The target is a phosphopantetheine-binding protein from Symbiobacterium: MNLKYEALKVIREQVGDRGIGLTTTVAALTEKYETSIEQLVEALESEFGVELSEELVVDAETVGDLCALVARADE

The starting antibody Fv, numbered sequentially along each chain, is: VH: QVQLKESGPGILQPSQTLSLTCSFSGFSLSKPFYIVSWIRQPSGKGLEWLAHIWSSDNKNYNPSLKSRLKISKDTSNNQVFLKITSVDTADTATYYCVQERKNYWGQGTSVTVSS VL: DIVLTQSPGSLAVSLGQRATISCRASESSPYGRNKAMHWYQQKPGQPPKLLIYRVSNRASGIPDRFSGSGSRTDFTLTINPVEADDVATYYCQQLRGHLLTFGAGTKLEIK

Folding the sequences together gives this model.
């Protein structure tokens, strides 16, 4: 199972926009939907039961970067 | 070592506003990625979540109490606040602040609303 | 919005026996994993102490006679064997985005 794709689905559901892709920047997402990176991280952690590294999260530029952290943390 | 300490009035009367402060040491509220909650517990009863505030300043409230609650923070003084307006005896409880991501709890502060 | 229903409300268990506490969430997560379920132990006059986080992981210093399991909407805390020090109230707890929710608690006694 590709956790990166499952994580993308969680982010799409969190903001209510199926058009969000892996290349969407986190900055664009948080500006458009008045969400925060902390809330996106919490939604992912709650769904997958992982704890994402705060150091790696601050370096994430895209939705794809966040989703990759989920797959990495679950290993 | 992270410590959270609640402070409040101890005793107050119905219709007053309850003001609570959570003071942090060993952890900075200027950093990202925290959630601070207020949780209360009447004597002999269960835990009731009241509100939380995120490092981003996003706030959420218990829907049954939301009209009476206000949470805020002062990052420069490392404090989180909760106000509860129009208190009555049902607000008598021990009040805890909690840093949720790392599961740090304060010791609690007792509040009695007496008529 | 989310309700956590614990059962039973109280139980009495003989020393050395197994105690099982159930927590049922009124909703699952959108994709069914729903892994942010936590268990706390609380003794009188003390704040709650974390026992189990993310369904099945024991917190630091928690003996392996405490275990958690479950998925979707049904979660279980198991204490086996029960010891005298386990007399306490146990709470399940979940944080999902907007709300933090506790179960009503289960009081464990030794019979």
């Amino acid at each position: 199972m590709n956790l990166k794709y499952e994580a993308l689905k969680v982010i799409r559901e969190q903001v209510g926009d199926r058009g969000i892709g892996l290349t969407t920047t986190v900055a664009a997402l948080t500006e458009k939907y008045e969400t925060s990176i902390e809330q996106l991280v919490e939604a992912l952690e709650s769904e997958f039961g992982v704890e994402l590294s705060e150091e790696l999260v601050v370096d994430a530029e895209t939705v794809g970067d966040l989703c990759a952290l989920v797959a990495r943390a679950d290993e | 070592q992270v410590q959270l300490k609640e402070s409040g009035p101890g005793i107050l009367q119905p219709s007053q506003t309850l003001s609570l402060t959570c003071s942090f040491s060993g952890f900075s509220l200027s950093k990202p990625f925290y959630i601070v909650s207020w949780i209360r517990q009447p004597s002999g009863k269960g835990l009731e979540w009241l509100a939380h505030i995120w490092s981003s300043d996003n706030k959420n409230y218990n829907p049954s109490l939301k009209s009476r609650l206000k949470i805020s923070k002062d990052t420069s003084n490392n404090q989180v606040f909760l106000k509860i307006t129009s208190v009555d005896t049902a607000d008598t409880a021990t009040y805890y602040c909690v840093q949720e991501r790392k599961n740090y709890w304060g010791q609690g502060t007792s509040v009695t609303v007496s008529s | 919005d989310i309700v956590l229903t614990q059962s039973p409300g109280s139980l009495a268990v003989s020393l050395g026996q197994r105690a099982t506490i159930s927590c049922r969430a009124s909703e699952s997560s959108p994709y069914g994993r729903n892994k942010a379920m936590h268990w706390y132990q609380q003794k009188p006059g003390q704040p709650p102490k974390l026992l189990i986080y993310r369904v099945s992981n024991r917190a630091s210093g928690i003996p392996d006679r405490f275990s958690g399991s479950g998925s979707r909407t049904d979660f279980t805390l198991t204490i086996n064997p029960v010891e005298a020090d386990d007399v306490a109230t146990y709470y399940c707890q979940q944080l999902r985005g907007h709300l933090l929710t506790f179960g009503a608690g289960t009081k464990l006694e030794i019979k």

All structures and binding effects described here come from computation, not experiment.

## Round 1

With light-chain Pro30Leu, Tyr31Arg and Leu95Glu, predicted affinity falls sharply. Originally, Pro30 rests on target Glu13, Tyr31 lies against target Lys9 and Val10, and Leu95 meets target Glu42 and Ser46. The variant cannot be placed reliably. A new carboxylate beside Glu42 could be repulsive, but the three substitutions cannot be separated.

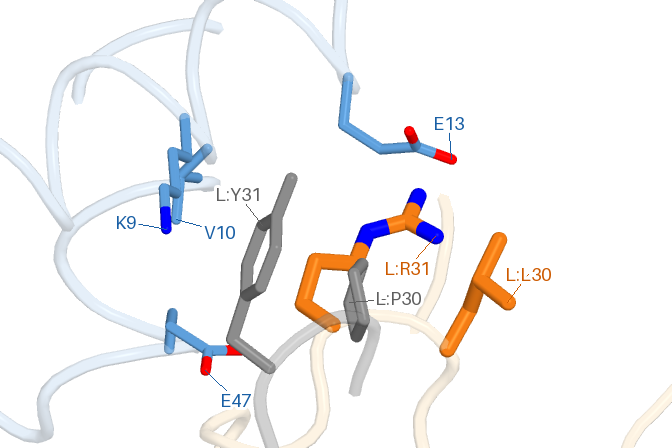
Light-chain Tyr31Arg and Pro30Leu, overlaid on the earlier pose near target Lys9, Val10 and Glu13, with old side chains gray, new ones orange and target residues blue. Here and below, any dashes link polar atoms that lie close in one sampled model; only those that persist from model to model count as bonds in the text.

## Round 2

Heavy-chain Phe33Arg and Ser56Asn, with light-chain Gly97Tyr, leave predicted affinity about level. The pose changes, however. Phe33 in CDR-H1 covered a partly hydrophobic patch of target Ile37, Glu38, Glu54, Val57 and Val58, whereas arginine forms salt bridges with Glu38, Glu45 and Glu54. Asn56 trades a hydrogen bond to target Ser36 for bonds to Glu42 and Ser46, and Tyr97 finds no stable partner. The starting design remains the parent sequence.

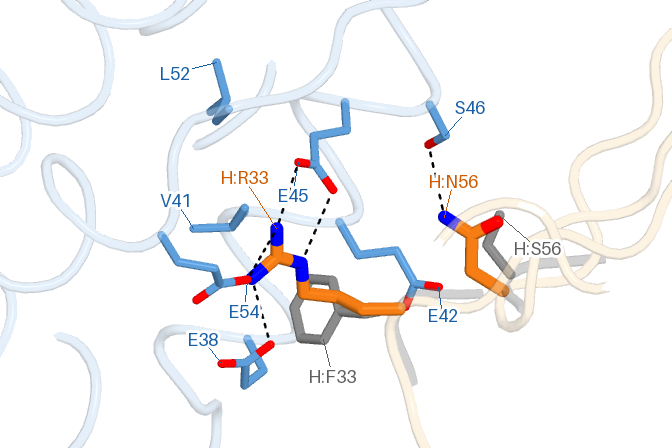
Heavy-chain Phe33Arg and Ser56Asn near target Glu38, Glu42, Glu45 and Glu54, with the old binder overlaid on the new pose.

## Round 3

Heavy-chain Trp54Phe raises predicted affinity. In CDR-H2, both rings lie against Glu38, Gln39 and Glu42 on a target helix. Nearby, heavy-chain Asn58 gains a hydrogen bond to target Ser36, although heavy-chain Glu100 now sits close to the like-charged Glu42 and light-chain Arg33 loses its salt bridge to target Glu6. The smaller ring may let the loop settle more comfortably. Phe54 joins the parent sequence.

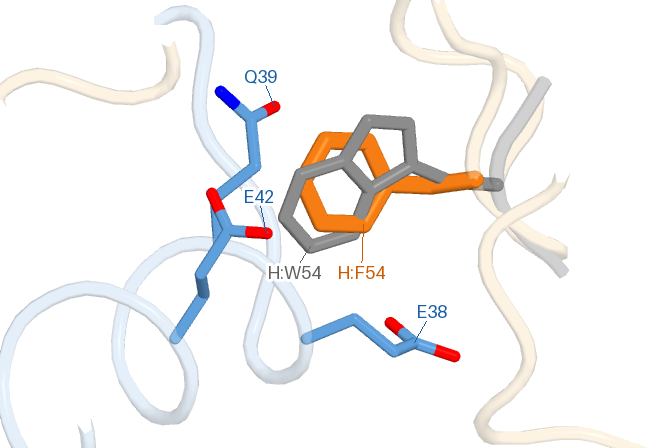
Heavy-chain Trp54Phe beside target Glu38, Gln39 and Glu42.

## Round 4

Predicted affinity drops steeply when heavy-chain Phe33Leu, Ser55Thr and Arg101Tyr are combined. In the parent sequence, Phe33 covers the patch around target Val57, Ser55 hydrogen-bonds to target Glu38, and Arg101 in CDR-H3 pairs with target Glu45. No dependable pose emerges. Tyrosine cannot reproduce that salt bridge, though any of the substitutions could contribute.

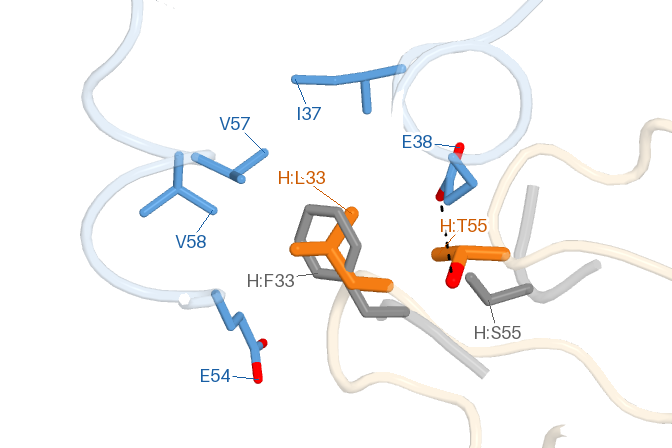
Heavy-chain Phe33Leu and Ser55Thr near target Ile37, Glu38, Val57 and Val58.

## Round 5

Heavy-chain Ser56Thr and Arg101Tyr, with light-chain Gly32Gln, produce a large fall in predicted affinity. Ser56 had bonded to target Ser36, while Gly32 only grazed target Glu47. Again the binder's placement is uncertain. Sharing Arg101Tyr with the previous round makes the lost positive charge a suspect, without isolating it.

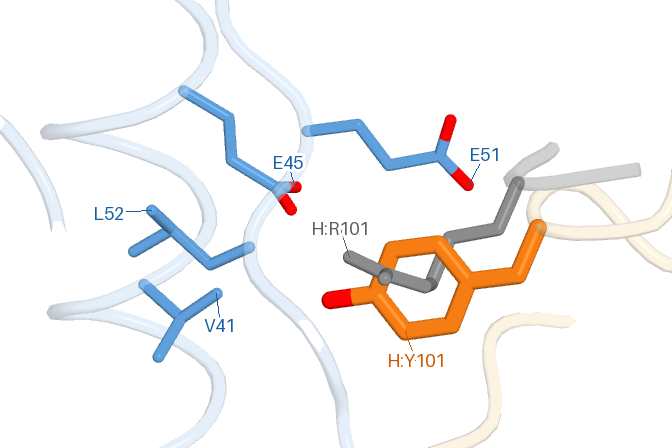
Heavy-chain Arg101Tyr near target Val41, Glu45, Glu51 and Leu52.

## Round 6

Combining heavy-chain Phe33Leu and Ser56Asp with light-chain Leu95Asn lowers predicted affinity. Leu33 no longer reaches target Ile37 or Val58. Asp56 keeps the hydrogen bond to target Ser36 but brings negative charge beside Glu38. Asn95 lets go of target Glu42 and only brushes Ser46. Both thinner packing and repulsion are plausible causes.

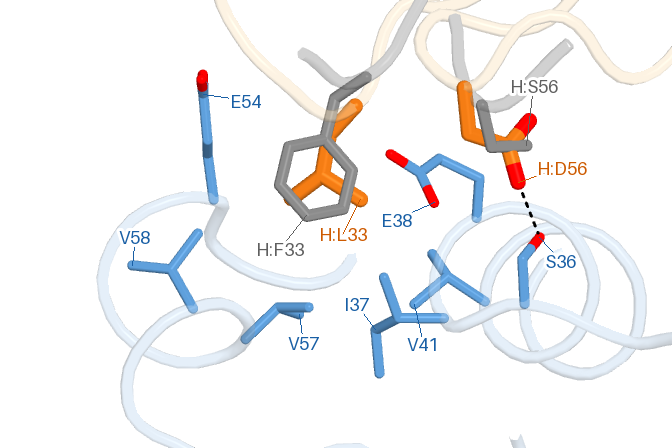
Heavy-chain Phe33Leu and Ser56Asp near target Ser36, Ile37, Glu38 and Val58.

## Round 7

Light-chain Gly97Leu makes little difference to predicted affinity. Neither residue holds a lasting target contact from this CDR-L3 position, so the added hydrophobic surface apparently goes unused. Light-chain Tyr31 and Asn34 lose hydrogen bonds to the target backbone without evident cost. The parent sequence keeps glycine.

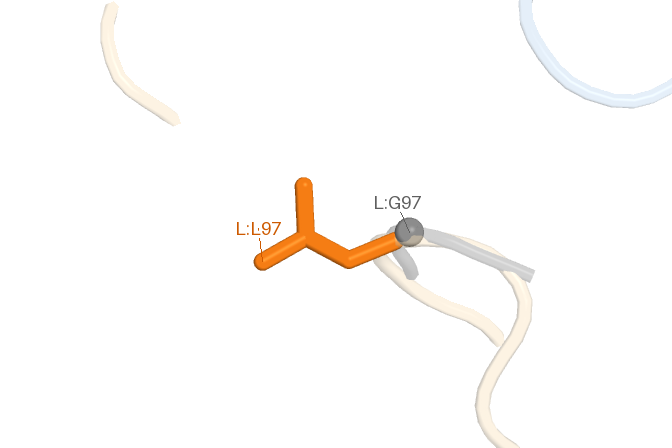
Light-chain Gly97Leu, with no target residue close enough to draw.

## Round 8

After heavy-chain Asn58Gly, predicted affinity holds roughly steady. Asparagine hydrogen-bonded to target Ser36 and Gln39, and glycine engages neither. Some CDR-L1 hydrogen bonds also disappear, while light-chain Arg54 gains a salt bridge to target Glu51. That gain may compensate, or exposed hydrogen bonds may offer little over bonds to water. Asn58 stays.

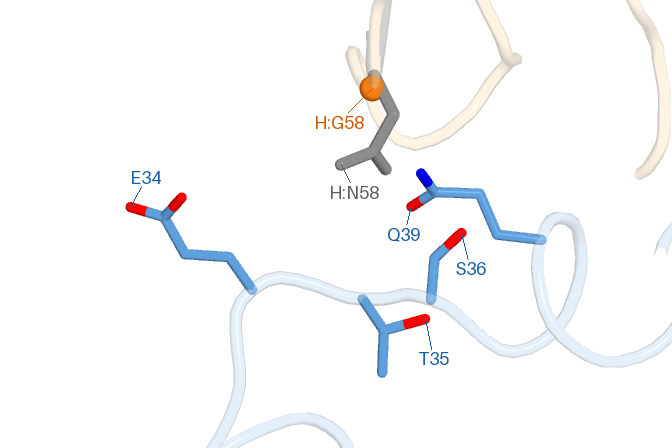
Heavy-chain Asn58Gly near target Thr35, Ser36 and Gln39.

## Round 9

Light-chain Tyr31Asp leaves predicted affinity essentially unchanged. The CDR-L1 tyrosine lay against target Lys9 and Val10 and bonded to the Lys9 backbone; aspartate gives this up and approaches the like-charged Glu6. That looks unfavorable, but a new salt bridge from heavy-chain Arg101 to target Glu54 may offset it. Tyr31 is retained.

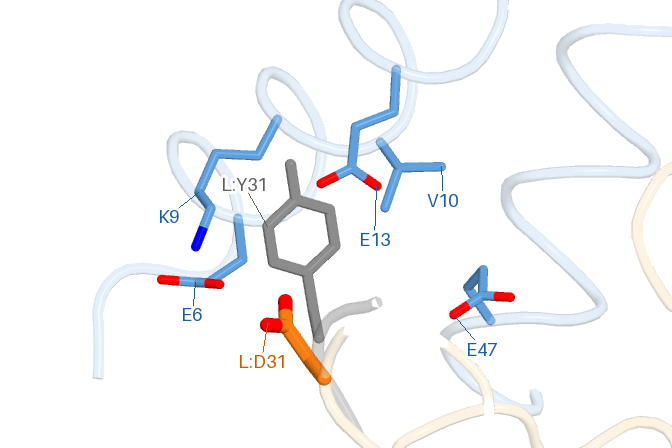
Light-chain Tyr31Asp near target Glu6, Lys9 and Val10.

## Round 10

Predicted affinity rises with light-chain Leu95Lys, Gly97Leu and His98Asn, all in CDR-L3. Lys95 preserves leucine's contacts with target Glu42 and Ser46 and adds a salt bridge to Glu42, a natural use of a long chain with a charged tip. Leu97 now rests against target Glu13 and Gln14. Asn98 keeps histidine's hydrogen bond to target Gln14 and exchanges the one to Glu42 for one to the Gln39 backbone.

Gly97Leu alone was neutral, so any benefit from it probably depends on its new neighbors. The credit belongs to the set, and all three enter the parent sequence.

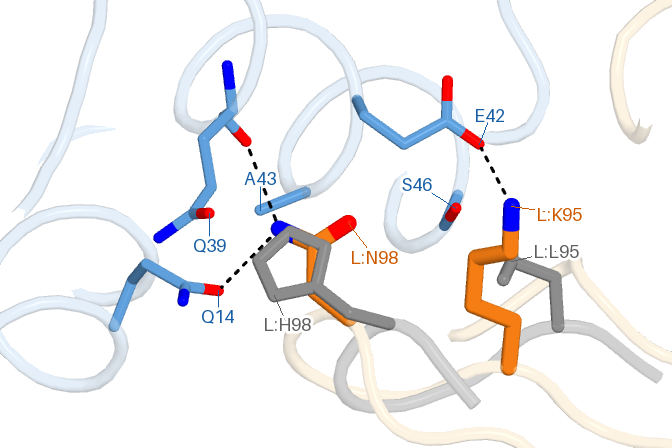
Light-chain His98Asn and Leu95Lys near target Gln14, Gln39, Glu42 and Ser46.

## Round 11

Light-chain Lys35Arg brings a large rise in predicted affinity. The CDR-L1 lysine lay against target Phe48 and Gly49, whereas arginine lies along Glu47 and forms a salt bridge with it. Since the charge is unchanged, the reach and hydrogen-bonding geometry of the guanidinium group probably matter. Light-chain Tyr31 also settles against Glu47, and heavy-chain Arg101 gains a salt bridge to target Glu54. Arg35 is carried forward.

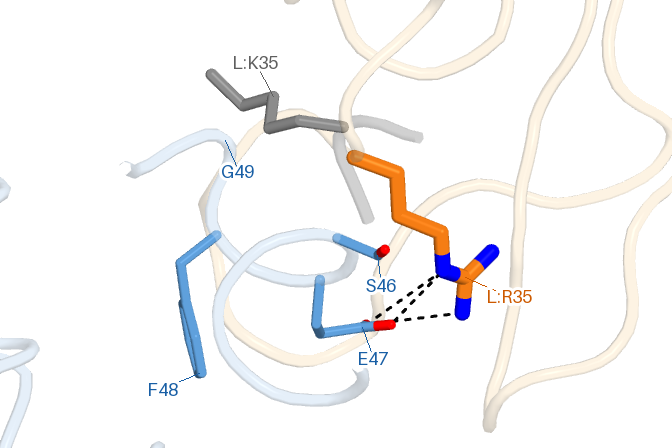
Light-chain Lys35Arg near target Glu47, Phe48 and Gly49.

## Round 12

Reverting with heavy-chain Phe54Trp makes predicted affinity fall sharply. Tryptophan still meets target Glu38, Gln39 and Glu42, so its own contacts do not explain the loss. Elsewhere, heavy-chain Arg101 loses target Glu54 and light-chain Tyr31 leaves target Glu6, suggesting that the larger ring shifts the interface. The preference for phenylalanine agrees with round 3.

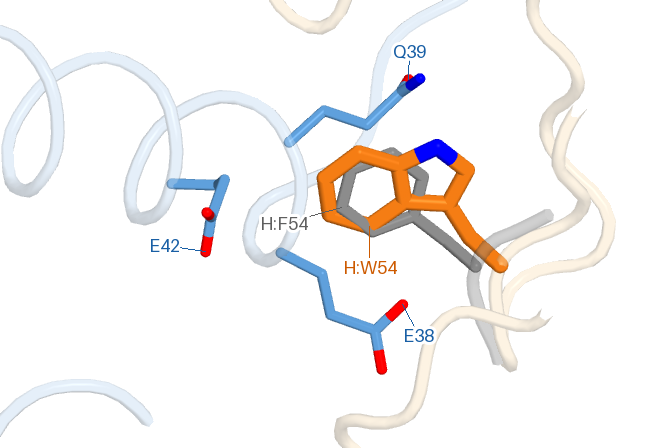
Heavy-chain Phe54Trp against target Glu38, Gln39 and Glu42.

## Round 13

Heavy-chain Phe54Trp and Asn58Gly, with light-chain Asn34Ser, reduce predicted affinity. Trp54 keeps the same partners, Gly58 abandons target Thr35 and Ser36, and Ser34, like asparagine, only skims target Glu47 through Gly49. Light-chain Lys95 and Asn98 also lose some packing. Tryptophan is the likeliest cause, given its effect alone.

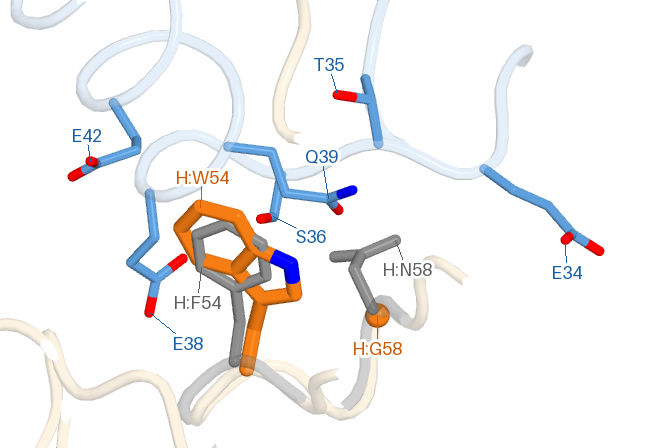
Heavy-chain Phe54Trp and Asn58Gly near target Thr35, Ser36, Glu38, Gln39 and Glu42.

## Round 14

With heavy-chain Phe54Trp and Asn103Asp plus light-chain Asn34Ser, predicted affinity falls. Position 103 stays clear of the target, and positions 54 and 34 keep their partners, but heavy-chain Asn58 loses its bond to target Ser36. Here and in round 13 the fall is milder than with tryptophan alone. The shared Ser34 might soften it, though its contacts do not show how.

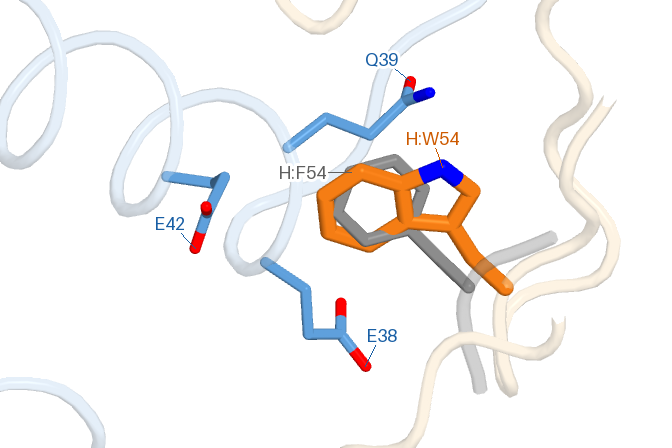
Heavy-chain Phe54Trp next to target Glu38, Gln39 and Glu42.

## Round 15

Heavy-chain Glu100Ile, with light-chain Tyr31Arg and Asn98Ser, sends predicted affinity far down. Ile100 removes a like charge near target Glu42, and Arg31 forms salt bridges with target Glu6 and Glu47. However, tyrosine's contacts with target Lys9 and Glu13 vanish, Ser98 loses all of asparagine's interactions, and light-chain Arg96 no longer pairs with Glu13. The loosened CDR-L3 may outweigh the better charge matching.

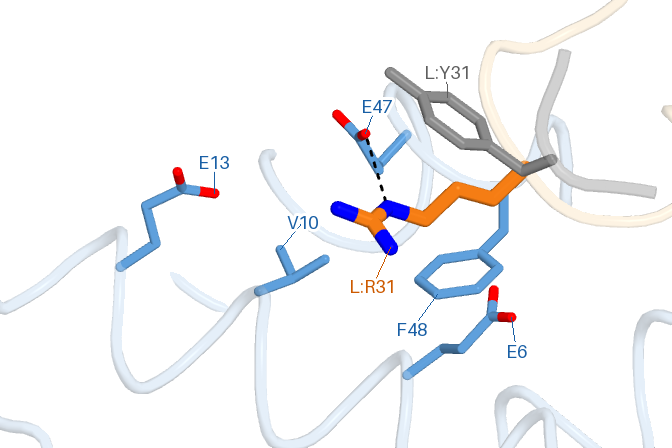
Light-chain Tyr31Arg near target Glu6, Val10, Glu13 and Glu47, with the old binder overlaid on the new pose.

## Round 16

Predicted affinity falls a long way with heavy-chain Phe33His and Asn58Tyr plus light-chain Lys95Tyr. The variant has no trustworthy pose. It puts a more polar ring where Phe33 covered target Val57 and Val58, adds bulk where Asn58 bonded to target Ser36, and removes the charge that paired with target Glu42. Their separate costs are unknown.

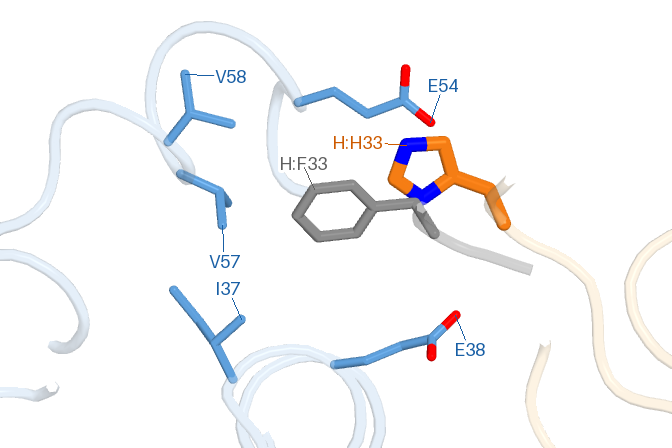
Heavy-chain Phe33His near target Glu38, Glu54, Val57 and Val58.

## Round 17

Light-chain Ser29Asp, Ala36Phe and Asn98His cause a steep decline in predicted affinity, and the complex cannot be modelled with confidence. Ser29 had hydrogen-bonded to target Glu47, which aspartate would likely repel. Ala36 sat backbone to backbone with target Ser46, where a ring may not fit. His98 replaces the link to target Gln14 and Gln39, but earlier designs accommodated it, making it a weaker suspect.

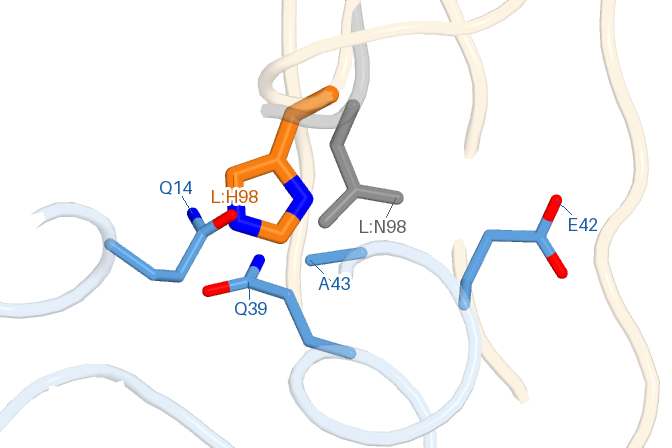
Light-chain Asn98His, overlaid on the earlier pose near target Gln14, Gln39 and Glu42.

## Round 18

On its own, heavy-chain Phe33Leu lowers predicted affinity greatly. Leucine keeps target Glu38, Glu54 and Val57 but misses Val58, and heavy-chain Arg101 loses its salt bridge to target Glu42. In this pose, the patch seems to need a broader side chain than leucine. This substitution may also have contributed to the falls in rounds 4 and 6.

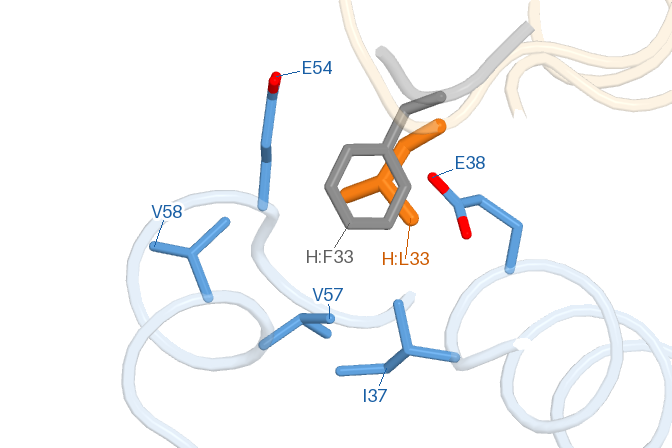
Heavy-chain Phe33Leu near target Glu38, Glu54, Val57 and Val58.

## What the target wants

The best design is the parent sequence from round 11, with heavy-chain Trp54Phe and light-chain Lys35Arg, Leu95Lys, Gly97Leu and His98Asn. Its predicted affinity is far above the starting design's, and its interface is modelled with confidence.

Its sequence is: VH: QVQLKESGPGILQPSQTLSLTCSFSGFSLSKPFYIVSWIRQPSGKGLEWLAHIFSSDNKNYNPSLKSRLKISKDTSNNQVFLKITSVDTADTATYYCVQERKNYWGQGTSVTVSS VL: DIVLTQSPGSLAVSLGQRATISCRASESSPYGRNRAMHWYQQKPGQPPKLLIYRVSNRASGIPDRFSGSGSRTDFTLTINPVEADDVATYYCQQKRLNLLTFGAGTKLEIK

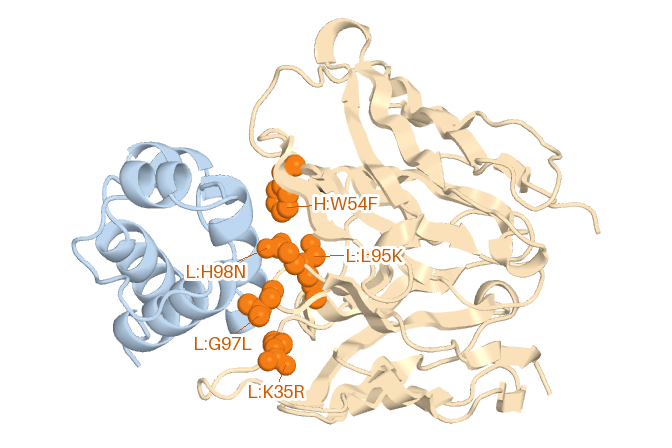
The final complex, with the target pale blue, the binder pale orange and the substituted side chains as orange spheres.

The predictions favor well-placed positive charges against this acidic surface. Light-chain Arg35 pairs with target Glu47, light-chain Lys95 with Glu42, and heavy-chain Arg101 with Glu42, Glu45 and Glu54. Only Arg35 is supported by a single substitution, and extra salt bridges do not guarantee a gain.

They also favor phenylalanine at heavy-chain 33, over target Val57 and Val58, and at heavy-chain 54, against the helix bearing Glu38, Gln39 and Glu42. Light-chain Leu97 and Asn98 supply packing and hydrogen bonds around target Gln14, while small residues at heavy-chain 55 and 56 and light-chain 29 and 36 hold close polar contacts. Heavy-chain 58 and light-chain 31 appear more tolerant, at least in the earlier parent sequence.

The clearest things to avoid are leucine at heavy-chain 33 and tryptophan at heavy-chain 54. Less certainly, the predictions disfavor removing the charge of heavy-chain Arg101, crowding light-chain 36, and placing carboxylates beside target Glu38, Glu42 or Glu47.